Mutating a nanobody against the YcgL domain-containing protein Metal_3596

Our target is the YcgL domain-containing protein Metal_3596, from Methylomicrobium.

Target sequence: MHCFIYKSLQKQDLYLFLRNQDDFSCLPEALKASLGRMEFVFSLEVTPERKLASADPVSVINNLNERGYFLQLPPVLTKPATLQ

Starting nanobody, numbered sequentially along the chain: EVQLQESGGGLVQAGGSLRLSCAASGRISSDYTVGWFRQAPGKEREFVAEIDLSDGKTYYADSVKGRFTISRDNAKNTVYLQMNSLKPEDTAVYYCAALNLAKLISLYWGQGTQVTVSS

This is the structural model for those sequences.
């Protein structure tokens, strides 16, 4: 599946995958408002076999088909669950 | 971490050609997509071309399609942008960028190389 990756200019490490280039209309209005300005990065072919660090590629494909977008949130900087 | 260094920019007459190089200091694996952006003074940075190192697929902005070709040399850890039939509107600073998708999504940028096309 071909998609389009955007990076937030305001929020660090926030990436958005769109099914259709520049089609932000598929986003809920509250989400669109909260994302601010986004810069196009690259086109991407996502297959079920593609390695994605923080997402299941099949889940990404399903979200793109069902909603037109997939939002990659920045990693949560939490303490490791280590009670030593 | 990947560090990118562009080279090959310069002054060229309209209709001429240049080849830009993007050399990486870290290992660029099949997990990367590498490409070129450009920014003219007073304008937003715009996408030019990319190559997905996992499958060799390439994508181009409409404004450069048919004139620019992106390629790679895995042995040299380098990506090239061949720019033919250059026009004054191609004048910009050209940036190399690399996106890693197999780890935490990480985007790396080079420092830029100036391309000036005179009429």
């Amino acid at each position: 599946m071909h998609c389009f990756i955007y990076k937030s200019l305001q929020k660090q490490d926030l990436y958005l995958f769109l099914r259709n280039q520049d089609d932000f209309s598929c986003l809920p209005e509250a989400l669109k408002a909260s994302l601010g300005r986004m810069e196009f990065v690259f086109s991407l072919e996502v297959t079920p076999e593609r390695k994605l660090a923080s997402a299941d590629p099949v889940s990404v494909i399903n979200n793109l088909n069902e909603r037109g977008y997939f939002l990659q949130l920045p990693p949560v900087l939490t303490k490791p669950a280590t009670l030593q | 971490e990947v560090q990118l260094q562009e080279s090959g920019g310069g002054l060229v007459q309209a209709g001429g050609s240049l080849r830009l190089s993007c050399a990486a200091s870290g290992r660029i694996s099949s997990d990367y997509t590498v490409g070129w952006f450009r920014q003219a003074p007073g304008k937003e940075r715009e996408f030019v071309a990319e190559i997905d190192l996992s499958d060799g697929k390439t994508y181009y902005a409409d404004s450069v399609k048919g004139r620019f070709t992106i390629s790679r040399d895995n042995a040299k850890n380098t990506v090239y942008l061949q720019m033919n039939s250059l026009k004054p509107e191609d004048t910009a600073v050209y940036y190399c960028a690399a996106l890693n998708l197999a780890k935490l999504i990480s985007l790396y940028w080079g420092q830029g190389t100036q391309v000036t096309v005179s009429s």

Every structure here comes from a model, and every effect on binding is predicted by evaluating those modelled interfaces, not measured.

1. We begin with G35I+E50D, and the modelled interface deteriorates sharply. In the starting design, G35 in CDR1 grazes target F42, while E50 in CDR2 lies against target F42 and S43 and hydrogen-bonds to the S43 backbone. The mutant cannot be placed reliably. Isoleucine may crowd F42, or the shorter aspartate may fall short of S43.

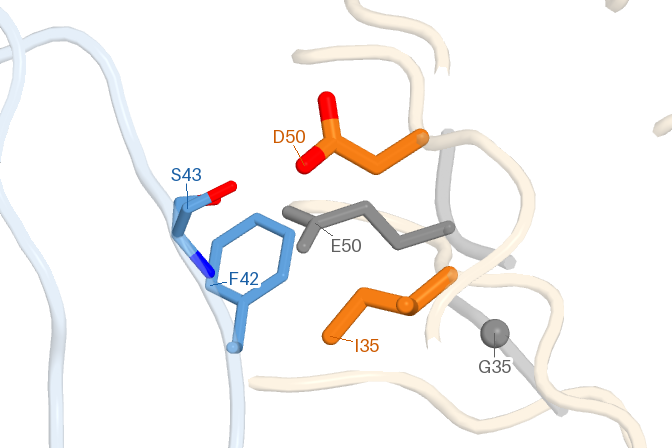
G35I+E50D near target F42 and S43, with old side chains in gray, new ones in orange and target residues in blue. Dashes in these pictures mark polar contacts in a single prediction; a bond that most other predictions lack is treated as absent in the text.

2. T33I, in CDR1, gives a better predicted binder. Threonine rests against target F42; isoleucine keeps that contact and reaches target L44, plausibly because a larger, nonpolar side chain suits these hydrophobic neighbours. Binder E50 gains a hydrogen bond to target S43, while binder Y59 leaves target H2. This mutant becomes the incumbent.

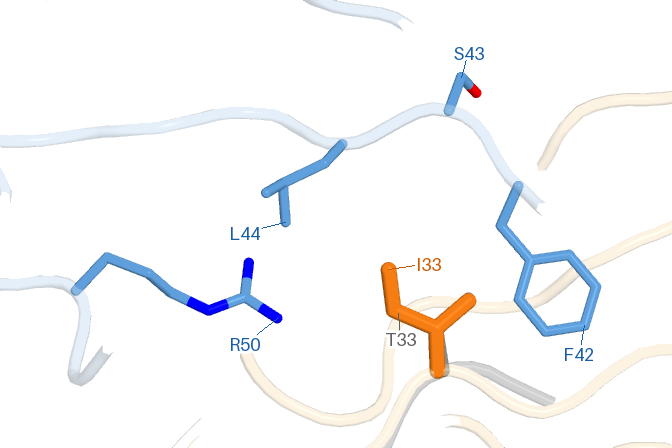
T33I with target F42, S43, L44 and R50.

3. With I105V, in CDR3, predicted binding is essentially unchanged. Valine retains target Y15 and Q72 but loses F17, while binder L101 picks up target I5. The full length of isoleucine seems dispensable, but the incumbent stays.

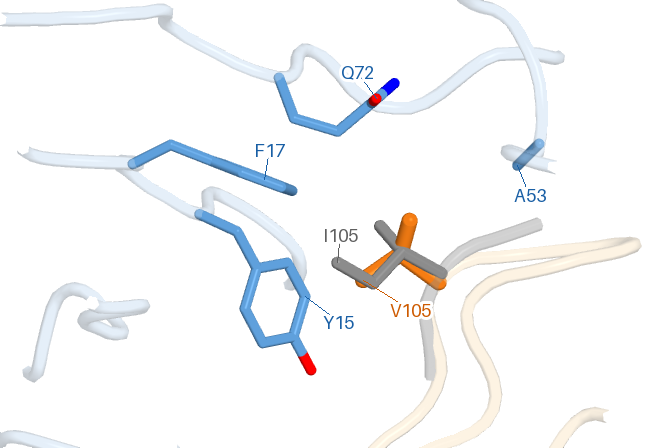
I105V with target Y15, F17, A53 and Q72.

4. D55Q leaves the modelled interface about as good as before. Neither side chain at this CDR2 position makes a lasting contact with the target, which probably explains why removing the charge matters so little. We keep D55.

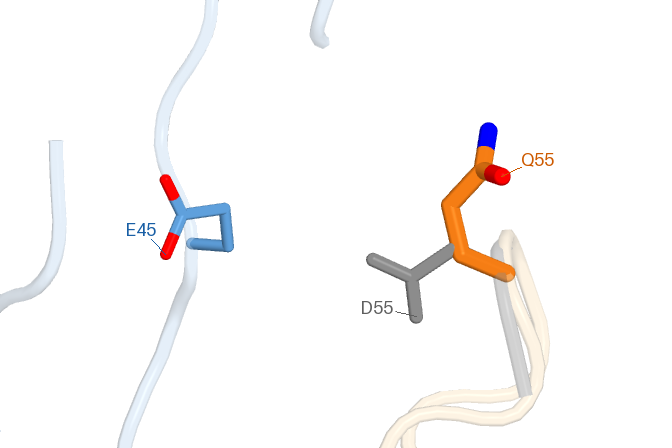
D55Q near target E45.

5. The mutant L101Q+I105M is expected to be a weaker binder. Methionine preserves the contacts of I105 with target Y15, F17 and Q72. Glutamine, also in CDR3, keeps the backbone hydrogen bond to target A53 but loses leucine's contact with target L44. That lost hydrophobic contact is the likelier cause, though the pair does not isolate it.

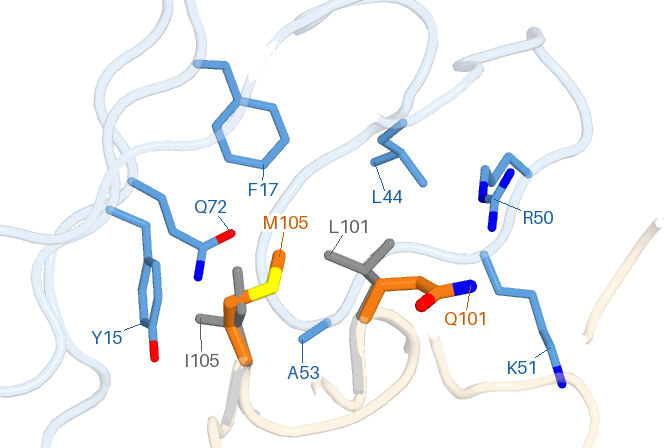
L101Q+I105M with target Y15, F17, L44, A53 and Q72.

6. L101K yields a much poorer predicted binder. Leucine's contacts with target L44 and A53 give way to a complex too uncertain to read. Lysine would bring a positive charge to a hydrophobic spot near target R50 and K51. Together with the glutamine mutant, this suggests that position 101 needs a nonpolar side chain.

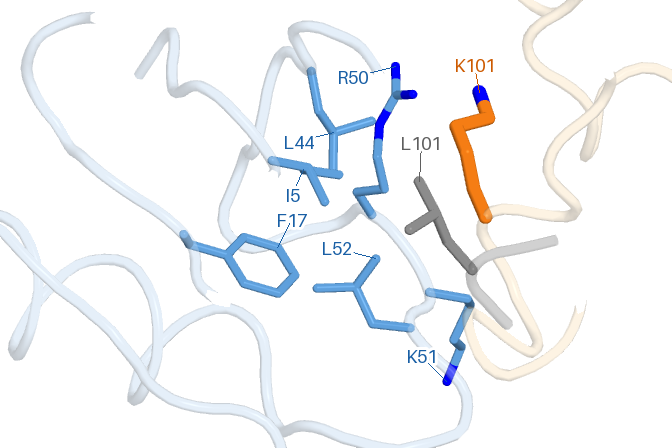
L101K with target I5, F17, L44, R50, K51 and L52.

7. With S54D+I105T, the modelled interface improves. In CDR2, S54 only brushes target R50, whereas aspartate settles against it, bringing a complementary charge. T105 trades isoleucine's contacts with target Y15, F17 and Q72 for a backbone hydrogen bond to Y15. The backbone of binder S30 now bonds to target R50, and binder L99 meets target Y15. We cannot divide the credit, and both mutations enter the incumbent.

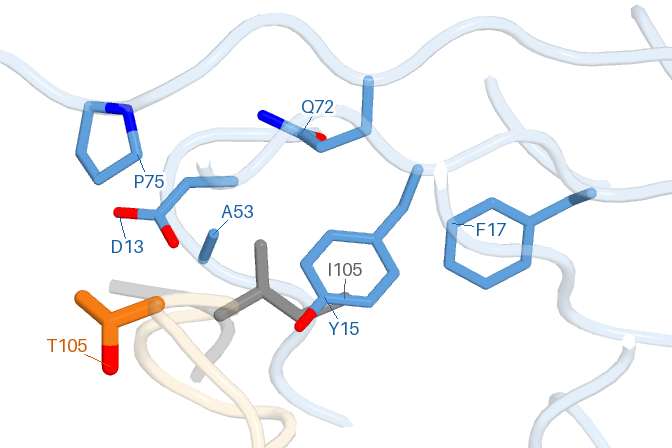
I105T with target D13, Y15, F17, Q72 and P75.

8. For D52E+D54G, both in CDR2, we expect a far weaker binder. Glutamate keeps the salt bridge that D52 makes with target R50, but glycine gives up the contact of D54 with that arginine. Binder S30 loses its bond to R50 too, and binder L101 loses target L52. The salt bridge alone seems insufficient; the surrounding fit probably matters as well.

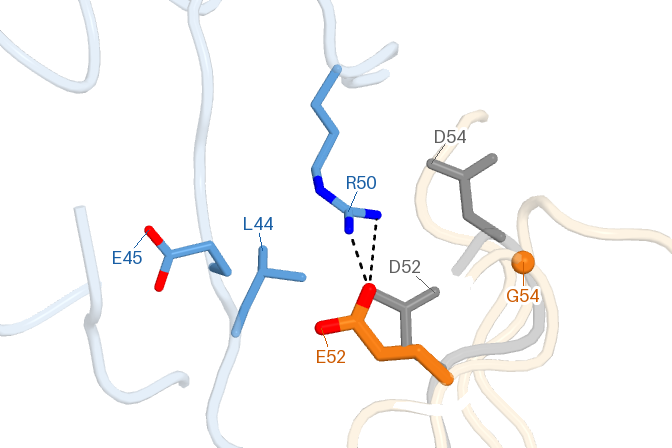
D52E+D54G with target L44, E45 and R50.

9. D52S+L107K makes the modelled interface deteriorate badly. Serine reduces the salt bridge with target R50 to a hydrogen bond, and binder S30 and D54 both let go of that arginine. In CDR3, L107 lies against target Y15 and V41; lysine shifts to V41 and F42, bringing charge to a nonpolar surface. Either mutation could be responsible.

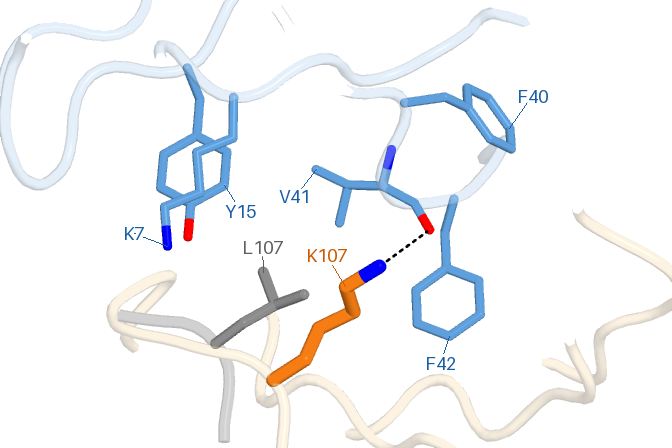
L107K with target K7, Y15, F40, V41 and F42.

10. K103E is neither a better nor a poorer predicted binder. Lysine at this CDR3 position only skims target A53, and glutamate skims A53 and P75, so the side chain looks peripheral. Binder S106 loses its hydrogen bonds to target D13 at no evident cost. The incumbent stands.

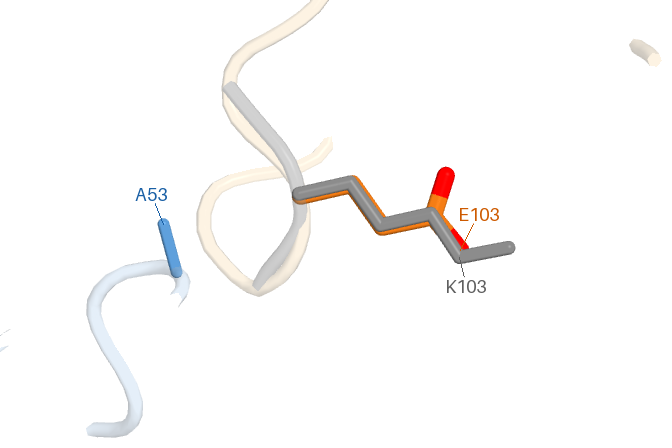
K103E beside target A53.

11. At the base of CDR3, A97S makes no appreciable difference to predicted binding. Alanine and serine both sit at the fringe of target F42, and the added hydroxyl appears to find no partner on the target. We stay with alanine.

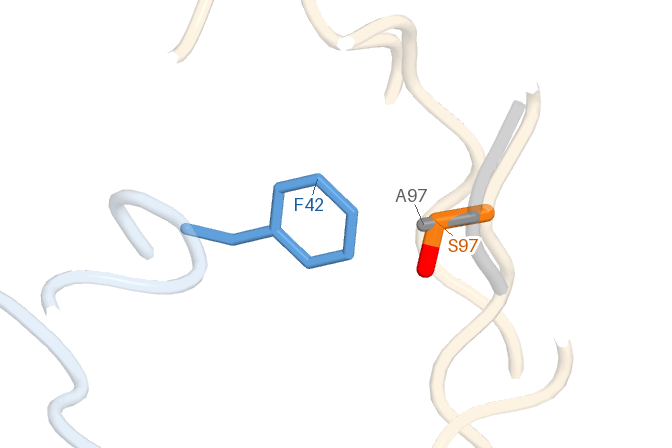
A97S beside target F42.

12. E50L+Y59S, in CDR2, is expected to be a much weaker binder, and the model finds no dependable placement for it. Leucine cannot supply glutamate's hydrogen bond to the backbone of target S43, and serine lacks the ring that Y59 lays against target H2 and S43. Both mutations remove support from the same strand, which may explain the loss.

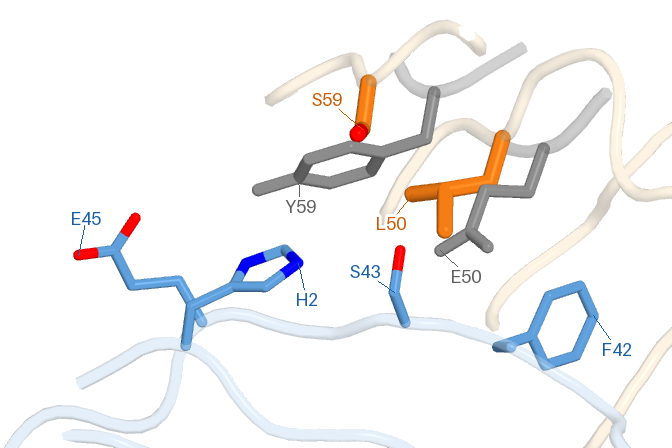
E50L+Y59S with target H2, F42, S43 and E45.

13. With S30G+G35Y, in CDR1, the modelled interface deteriorates severely, leaving no trustworthy arrangement. S30 bonds to target R50 through its backbone, which glycine could in principle still do. Tyrosine adds a large ring where G35 sits close to target F42, so crowding is the more natural suspect.

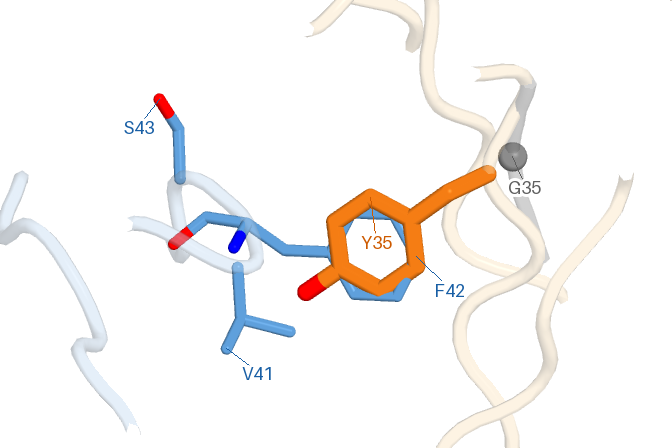
G35Y, laid onto the earlier design's pose, with target V41, F42 and S43.

14. G35F+E50Y gives a far poorer predicted binder, again without a reliable complex. Two rings may overfill the space around target F42, and the glutamate that bonds to target S43 is gone. Every mutant that enlarges G35 or replaces E50 has fared this way, although each carries a second mutation.

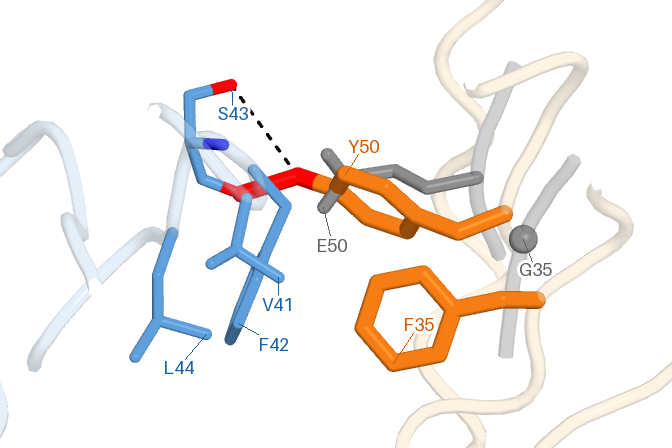
G35F+E50Y with target V41, F42, S43 and L44.

15. Under D54E, the modelled interface holds steady. Glutamate stays against target R50, as aspartate does, and adds a salt bridge to it. The contacts do not explain why this brings no gain. Either acid seems acceptable, and the incumbent keeps aspartate.

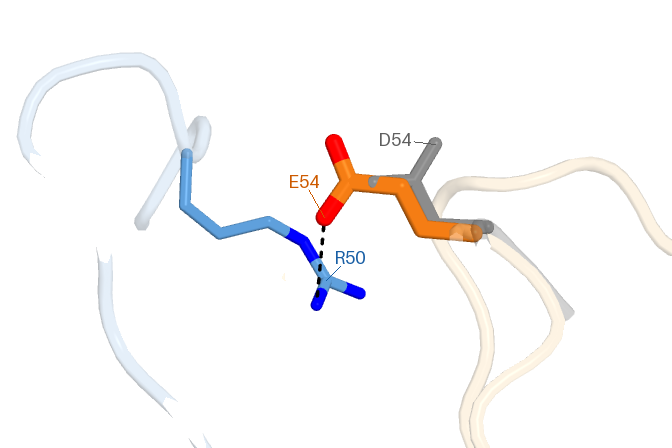
D54E beside target R50.

16. K57R+A97V is expected to be a stronger binder. In CDR2, K57 hardly reaches target E45, whereas arginine hydrogen-bonds to target S43, backbone included, and rests against target L44. V97 makes the firm contact with target F42 that alanine and serine miss. Binder E50 also regains a hydrogen bond to target S43, and binder Y59 forms one to target Q21. Either mutation or both may drive the gain, and both enter the incumbent.

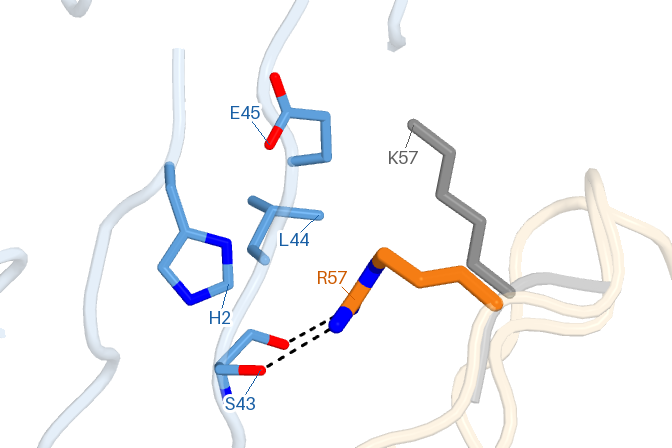
K57R with target H2, S43, L44 and E45.

The best design overall thus carries T33I+S54D+K57R+A97V+I105T. It is a far better predicted binder than the start, and its interface is modelled with confidence.

Final sequence: EVQLQESGGGLVQAGGSLRLSCAASGRISSDYIVGWFRQAPGKEREFVAEIDLDDGRTYYADSVKGRFTISRDNAKNTVYLQMNSLKPEDTAVYYCVALNLAKLTSLYWGQGTQVTVSS

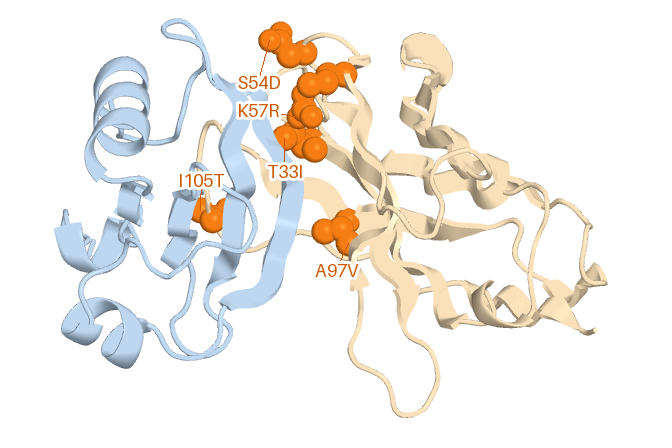
The final complex, with the target in pale blue, the binder in pale orange and side chains that differ from the start as orange spheres.

So what does this target want? The predictions favor hydrophobic cover for target F42, supplied by binder I33, F47, V97 and L99, with nonpolar L101 against target L44 and L52, and L107 against target V41. They favor hydrogen-bonding side chains at target S43, namely binder E50 and R57, with the ring of Y59 alongside. Around target R50, they favor aspartate at binder position 52 and either acid at 54.

In the modelled complex, framework E44 and R45 also form salt bridges to target R37 and E39, though neither is varied here. CDR3 makes backbone hydrogen bonds to target A53, Y15 and D13. Binder positions 55 and 103 tolerate the changes tried, and 105 can be smaller than isoleucine.

The predictions argue against charge or polarity at binder position 101. On the evidence of paired mutations, they also discourage bulk at 35, replacing E50, and weakening the contacts around target R50.